# Shaping a minibinder for a Bacillota nucleotidyltransferase domain

Our target was a nucleotidyltransferase domain-containing protein from Bacillota. The site of interest spanned a helical surface, the neighboring strands and nearby loops.

Here is the target sequence: MYLDMCKLITKRIKNRNIHIADIKEDYIDNIISSADLCDQINRIILFGSAAEDRCTEQSDIDIAVFGSQTKSRMYASKGYKAFIQAVVSYGGAQDYDILYFDDRKTYSGGIMSDIQKGEVLYSRG

And here is the 83-residue minibinder we started from: GIFLNLLRAFKNRSNYRAALKRLRRAARRIRRLSPRERELVRIALIFIRSAKRQGLDEDEVIEFFADQYDIDEAERFFERILA

Structure prediction before any mutation:
Amino acid sequence: MYLDMCKLITKRIKNRNIHIADIKEDYIDNIISSADLCDQINRIILFGSAAEDRCTEQSDIDIAVFGSQTKSRMYASKGYKAFIQAVVSYGGAQDYDILYFDDRKTYSGGIMSDIQKGEVLYSRG
Amino acid sequence: GIFLNLLRAFKNRSNYRAALKRLRRAARRIRRLSPRERELVRIALIFIRSAKRQGLDEDEVIEFFADQYDIDEAERFFERILA
């Protein structure tokens, strides 16, 4: 049956188009607006089901955050804590998977290939 | 306490699955929790899942919770919901 699948919509962010699950748009907008709380966030990439046409209301929102600090410094920073708080405190019963990557390092592996296929939600600069 | 045991499970890895299972059970009660308590659970789940995918640095998690939340308050909360 095809009736349980979400619909992908085109969302314009600055001068690029991305494709996201329609039922997650408000939560994704909140993630984008919350990114400015942390000066050390360089990019946020949406991956997983919310970037695909298999998303349901129960699906997590998977994001990868790339920043200019080590993971240790980022987790201790007030900016990153404010970002996480703003994301998770936004209304509704929405759960998140949030992974942090130090943008100065090179990463490989299966999860990175999923992230590389994702949609760039936020890019500093 | 239970919150310190949760943090030590991240640190020691030996109790990781048990800690995750306990926290998921607590999340089933989220409708009866205050907004701050729900926030604590959501944040804990984020870091538990990150530890599964990226590995665990316990000092990072402890530092996140210590600066943002009163560690004794968090301990009493998780002790109550995970008991």

The binder met this site with its third and fourth helices. All structures and changes in binding were computed, not measured. A script chose substitutions in the binder, and each variant was compared with the parent sequence, meaning the best design up to that point.

## Variant 1

The interaction made by the Arg49Ala + Gln54Tyr + Asp67Glu + Gln68Ser variant was predicted to lose much of the parent's strength. No reliable complex emerged, so let's consider what was disturbed. In helix 3, Arg49 had formed a salt bridge with target Asp60, and Gln54 had hydrogen-bonded to the backbone of target Tyr100. In helix 4, Asp67 had paired with target Lys81, and Gln68 had bonded to target Gln85. Any of these changes could have mattered.

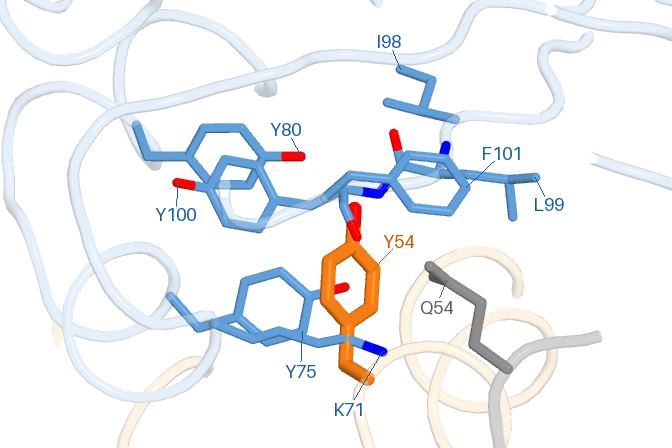
Gln54Tyr is overlaid on the parent's pose, with the old side chain gray, the new one orange and target residues, including Leu99 and Tyr100, blue. These views use one predicted model apiece and draw its polar contacts as dashes; the discussion ignores those that don't recur across predictions.

## Variant 2

The binder bearing Phe47Met underperformed the parent sequence in the prediction. Both side chains rested against target Tyr75, but binder Glu60 lost its contact with that ring, while binder Leu56 gained one. Perhaps a rigid aromatic ring supported this patch better than flexible methionine.

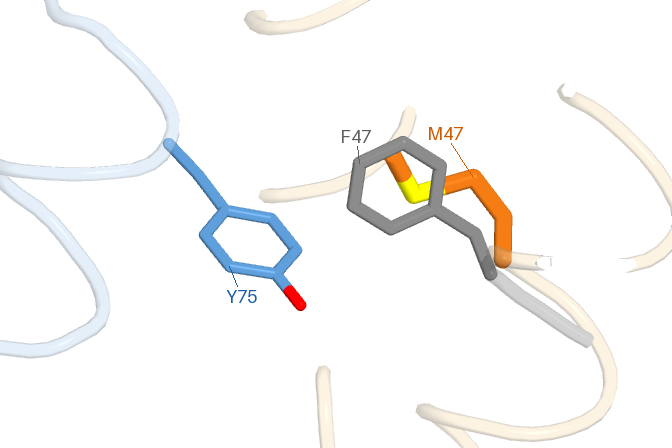
Phe47Met is shown beside target Tyr75.

## Variant 3

Ser50Ala against the parent sequence was a tie in predicted binding. This helix 3 serine had only grazed target Lys71, Tyr75, Ile98 and Leu99, and alanine still brushed the last two. The hydroxyl apparently contributed little, and the parent was retained.

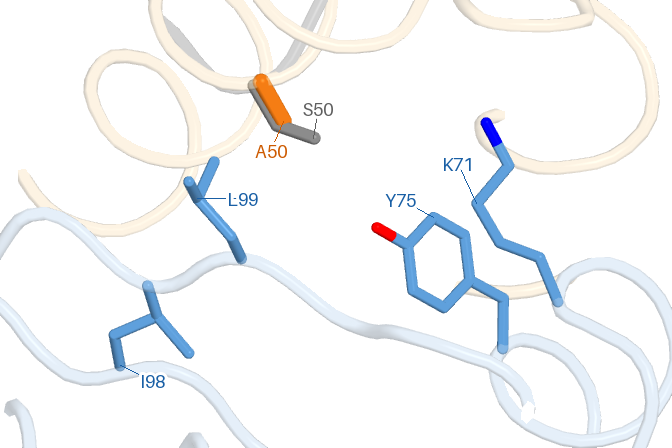
Ser50Ala appears with target Lys71, Tyr75, Ile98 and Leu99.

## Variant 4

With Glu60Lys, the modelled interaction became far weaker than the parent's. The helix 4 glutamate had hydrogen-bonded to target Ser72 and lain against Lys71 and Tyr75. A positive charge beside the target's lysine may have been repelled, though the variant had no dependable placement to inspect.

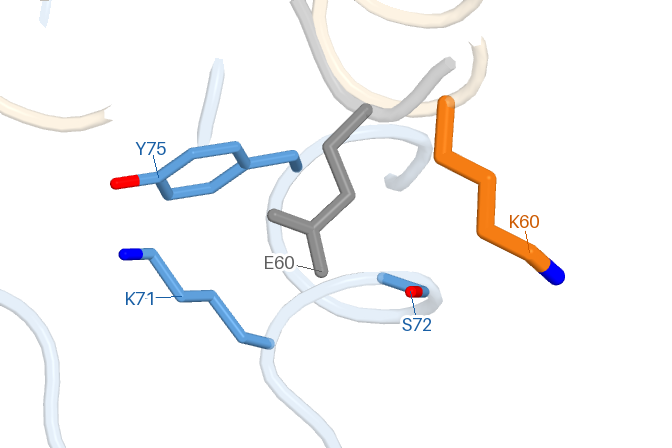
Glu60Lys is overlaid on the parent's pose near target Lys71, Ser72 and Tyr75.

## Variant 5

The binder carrying Arg53Asp was predicted to fall far short of its parent. From helix 3, arginine had formed a salt bridge with target Asp97 and leaned on Leu99. The variant's position on the target was uncertain, plausibly because an attractive pair had become two opposing acids.

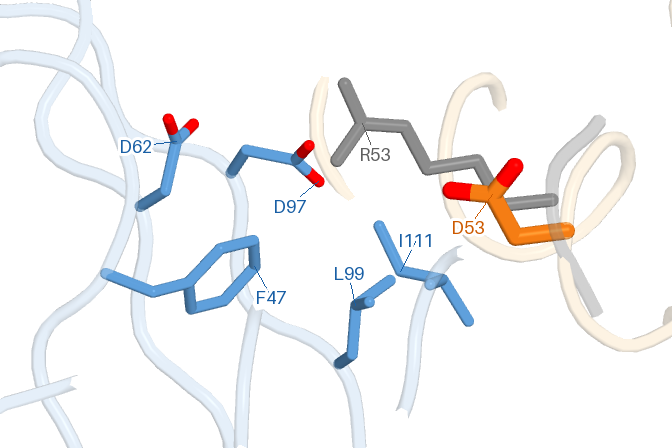
Arg53Asp is shown with target Phe47, Asp62, Asp97 and Leu99.

## Variant 6

For Glu39Asp + Ile46Leu + Asp57Glu + Glu60Gln, the predicted advantage went to the parent sequence. Binder Asp39 gained a hydrogen bond to target Gln85, and Leu46 reached target Ile84 and Tyr96 as well as Ile98. However, binder Gln60 lost the bonding to target Ser72, and loop residue Glu57 made no lasting contact. The losses may have outweighed the gains.

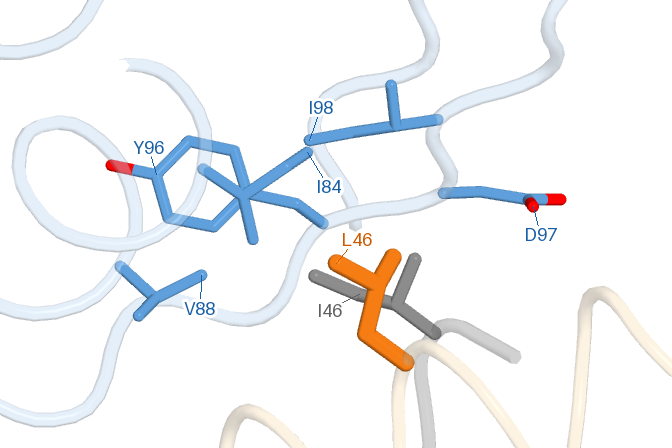
Ile46Leu appears among target Ile84, Val88, Tyr96 and Ile98.

## Variant 7

The interaction made by the Arg49Lys + Leu56Gln + Asp67Leu + Gln68Met variant gained greatly in predicted strength, and this became the parent sequence.

Look first at helix 4, where Asp67 and Gln68 had made polar contacts with target Lys81 and Gln85. Leu67 now lay against target Ser72, Tyr75 and Ala76, while Met68 nestled among target Tyr75, Tyr80, Lys81 and Ile84. Those rings and carbon chains offered a plausible home for nonpolar side chains. The helix seemed to have shifted, too, since binder Glu60 let go of target Ser72.

Elsewhere, binder Lys49 kept the salt bridge to target Asp60 and added a hydrogen bond to the Tyr96 backbone. In the binder's loop, Gln56 bonded to target Lys71, where leucine had made no stable contact. Even the unchanged Arg53 gained a salt bridge, to target Asp62. Because the substitutions came together, we can't credit any one alone.

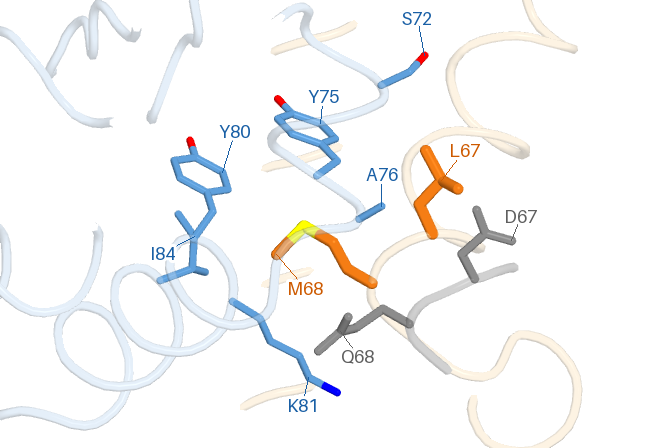
Gln68Met and Asp67Leu are shown near target Tyr75, Tyr80, Lys81 and Ile84, with the old binder overlaid on the new pose.

## Variant 8

The binder bearing Arg28Glu + Lys49Tyr + Arg53Lys + Phe64Leu greatly underperformed its new parent in the prediction. Tyr49 gave up the salt bridge to target Asp60, and Lys53 held target Asp97 but not Asp62. Leu64 kept phenylalanine's partners, and position 28 stayed out of contact. Poorer pairing with the target's acids seemed the likeliest cause, despite new salt bridges from binder Arg17 and Arg24.

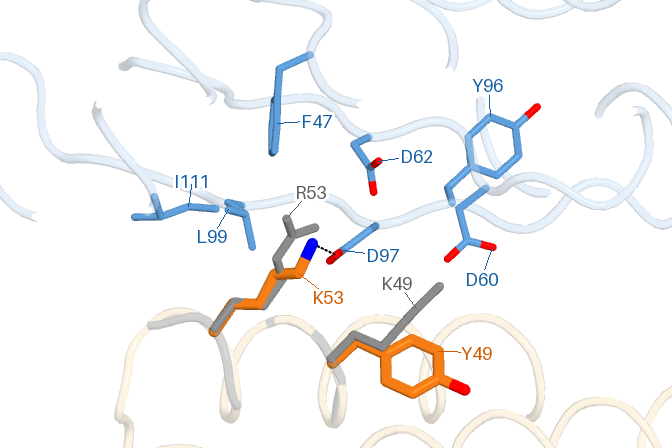
Arg53Lys and Lys49Tyr appear with target Asp60, Asp62 and Asp97.

## Variant 9

Between Arg42Tyr + Lys49His + Ser50Arg + Leu67Tyr and the parent sequence, predicted binding heavily favored the parent. Binder Arg42 had hydrogen-bonded to the target backbone at Val88 and Gly92, a job tyrosine could hardly copy. Histidine, usually neutral, was probably a poorer partner for target Asp60, and the bulkier residues at 50 and 67 may have crowded the interface. With no trustworthy complex, these remained guesses.

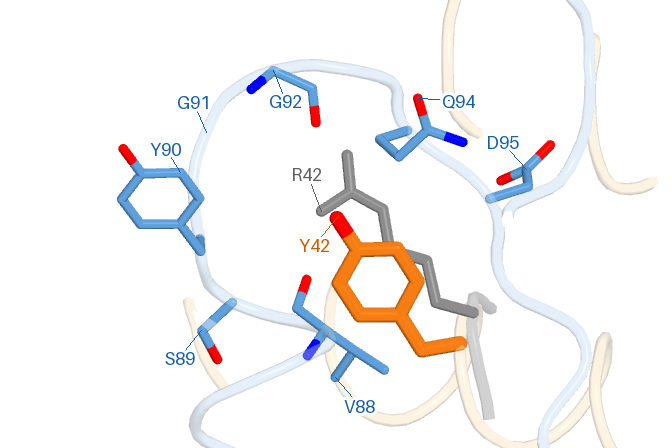
Arg42Tyr is overlaid on the parent's pose near target Val88 and Gly92.

## Variant 10

With Lys11Leu, the computed interaction lost a great deal of strength against the parent. Neither side chain at this helix 1 position made lasting contact with the target, so the contacts didn't explain the result.

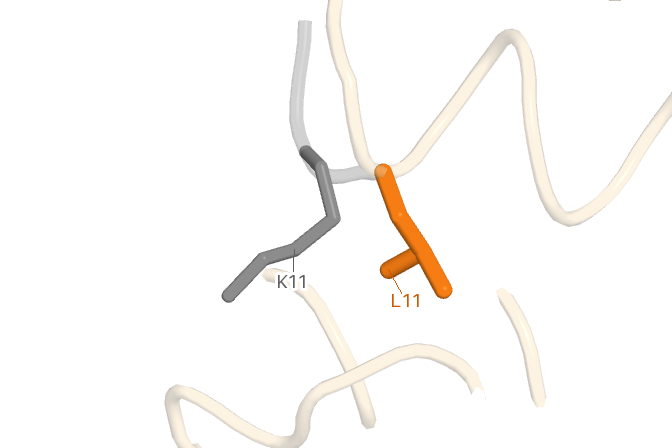
Lys11Leu is shown with no target residue near enough to draw.

## Variant 11

The binder carrying Glu39Ala + Phe64Ile + Leu67Asn + Met68Leu was predicted to do far worse than its parent. Ala39 dropped a hydrogen bond to target Gln85. In helix 4, Ile64 lost target Lys71, Asn67 disengaged, and Leu68 kept target Lys81 but lost Tyr75, Tyr80 and Ile84. Thinner packing along that helix was a reasonable suspect.

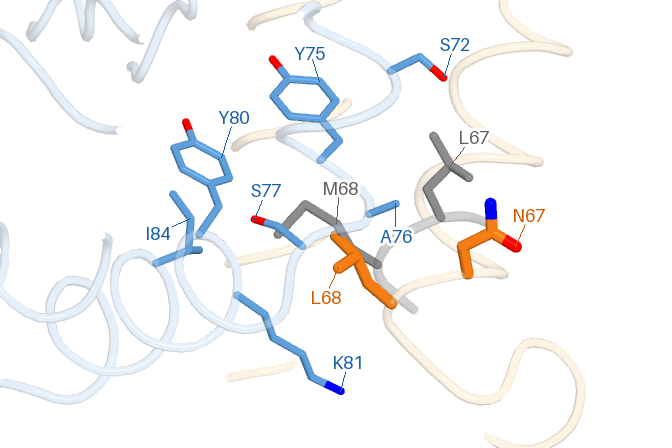
Met68Leu and Leu67Asn appear near target Tyr75, Tyr80, Lys81 and Ile84.

## Variant 12

Setting Glu39Thr + Arg42Gln + Gln54Arg + Phe64Ala against the parent sequence gave the parent a large predicted advantage. Thr39 still bonded to target Gln85, but Gln42 lost arginine's hold on the target backbone. Now consider target Lys71: it lost hydrogen bonds from binder positions 54 and 56, lost packing from position 64, and acquired a positive neighbor in Arg54. That repulsion may have compounded the losses.

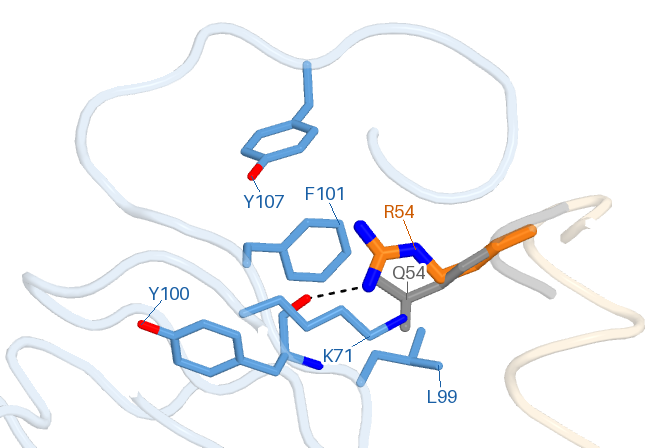
Gln54Arg is shown with target Lys71, Leu99, Tyr100 and Phe101.

## Variant 13

The interaction made by the Glu63Gln variant was predicted to be weaker than the parent's. This helix 4 glutamate had only skimmed target Ser72, and glutamine made no persistent contact. That explained little, although longer-range attraction to the target's lysines might have been lost.

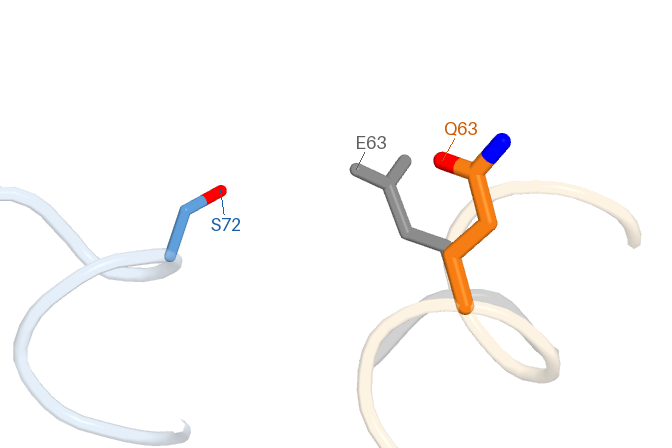
Glu63Gln appears near target Ser72.

## Variant 14

The binder bearing Ile30His + Arg53Lys + Gln56Tyr + Met68Ile trailed far behind its parent in modelled binding. Lys53 again failed to reach target Asp62, Tyr56 lost the bond to target Lys71, and Ile68 touched only target Lys81. Binder position 30 had hardly been involved. Methionine's long, unbranched chain may have reached surfaces that neither isoleucine nor leucine could.

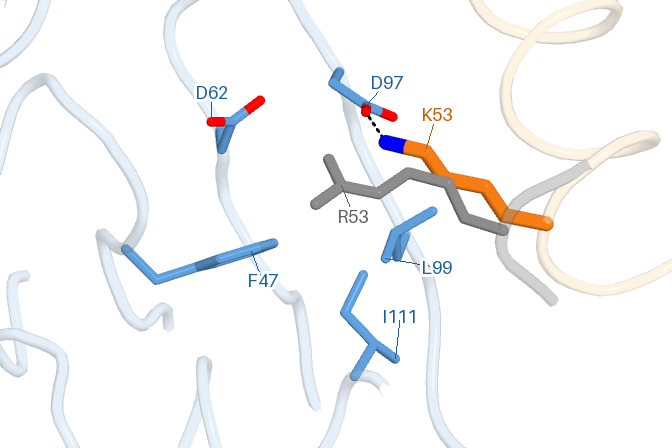
Arg53Lys is shown among target Phe47, Asp62, Asp97 and Leu99.

## Variant 15

For Arg28Asn + Phe47Leu + Lys49Arg + Phe64Trp, the parent sequence led by a wide predicted margin. Binder Leu47 and Trp64 kept their predecessors' partners, and Asn28 stayed clear of the target. Arg49 paired with target Asp60 but lost the Tyr96 backbone bond. Binder Leu67 and Met68 also slipped off target Ser72 and Tyr80, respectively, suggesting that even conservative substitutions could unsettle the wider fit.

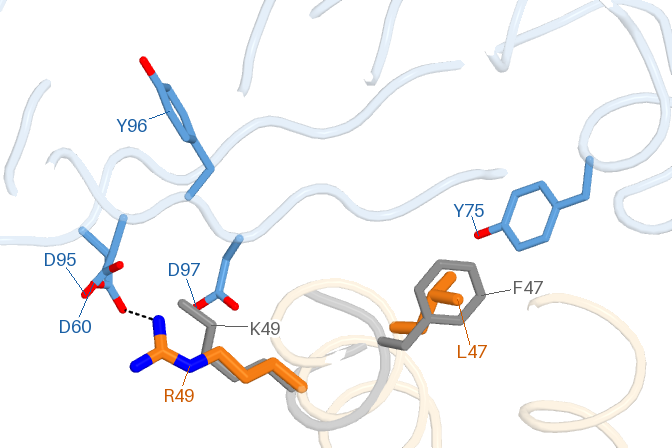
Lys49Arg and Phe47Leu appear with target Asp60, Tyr75, Tyr96 and Asp97.

## Variant 16

With Glu39Ala, the predicted interaction gained strength over the parent, and the substitution was carried forward. This helix 3 glutamate had hydrogen-bonded to target Gln85, which alanine scarcely reached. Yet binder Ile43 now met target Ile84, and binder Arg28 formed a salt bridge with target Asp95. Perhaps the small, neutral residue let the binder settle better. Notice that variant 11 contained this same substitution, where its companions apparently masked any benefit.

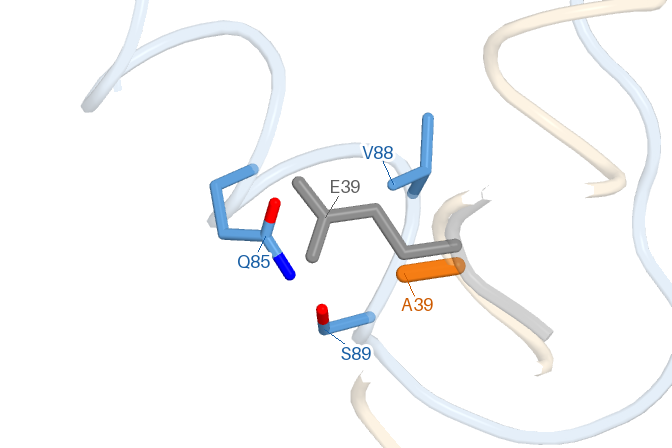
Glu39Ala is shown beside target Gln85, Val88 and Ser89.

## Variant 17

The binder carrying Arg24Lys + Leu45His + Ile46Phe + Gln54Val was predicted to perform far below the updated parent, with no convincing bound arrangement. Binder Arg24 had paired with target Asp60 and Asp95, while Leu45 had merely brushed the latter. Phenylalanine may have been too bulky where Ile46 met target Tyr96 and Ile98, and valine's side chain couldn't replace Gln54's hydrogen bonds to target Lys71 and Tyr100.

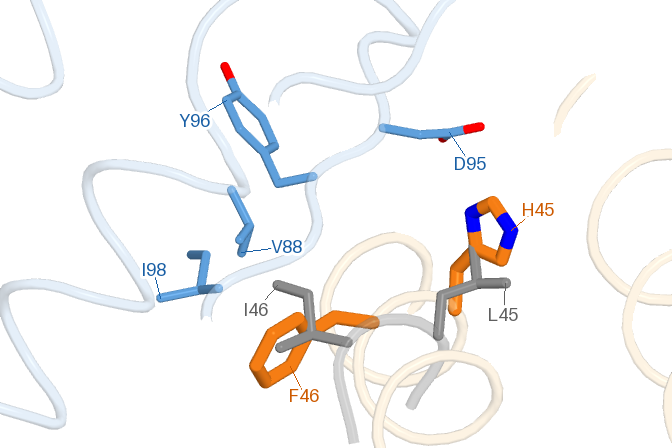
Ile46Phe and Leu45His appear with target Val88, Asp95, Tyr96 and Ile98.

## What this target wants from a binder

The best design was variant 16, carrying Glu39Ala + Arg49Lys + Leu56Gln + Asp67Leu + Gln68Met relative to the start. Its interface was confidently modelled, and its predicted binding was far better than the starting design's.

Here is its sequence: GIFLNLLRAFKNRSNYRAALKRLRRAARRIRRLSPRERALVRIALIFIKSAKRQGQDEDEVIEFFALMYDIDEAERFFERILA

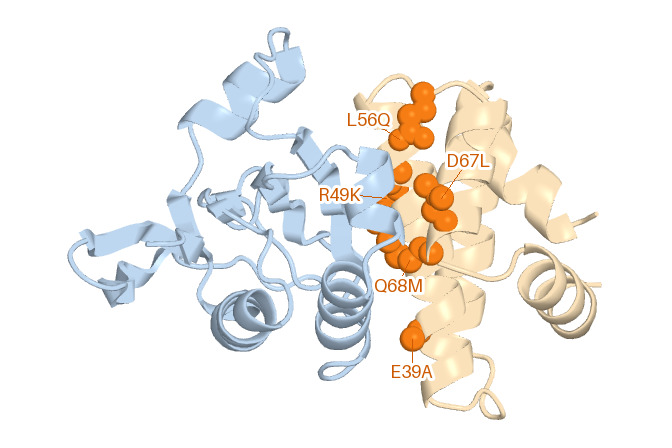
The final complex shows the target in pale blue and the binder in pale orange, with side chains that differ from the start as orange spheres.

So what should we take away? First, the predictions favored positive side chains facing the target's acidic patch. Binder Lys49 met target Asp60, Arg53 spanned target Asp62 and Asp97, and helix 2's Arg24 and Arg28 reached target Asp95.

Second, they favored nonpolar packing around target Tyr75 and Tyr80, supplied by binder Phe47, Phe64, Leu67 and Met68. Binder Ile43 and Ile46 continued that surface across target Ile84, Val88, Tyr96 and Ile98.

Third, they favored hydrogen bonds from binder Arg42 to the target backbone, neutral glutamines at 54 and 56 beside target Lys71, and a small alanine at 39. Many of these preferences came from grouped substitutions, so treat them as provisional.

As for what to avoid, the predictions disfavored an acid at binder position 53, methionine at 47, added positive charge near target Lys71, and shorter, branched replacements for Met68. They also favored keeping binder Lys11 and Glu63, even though neither had much direct contact with the target.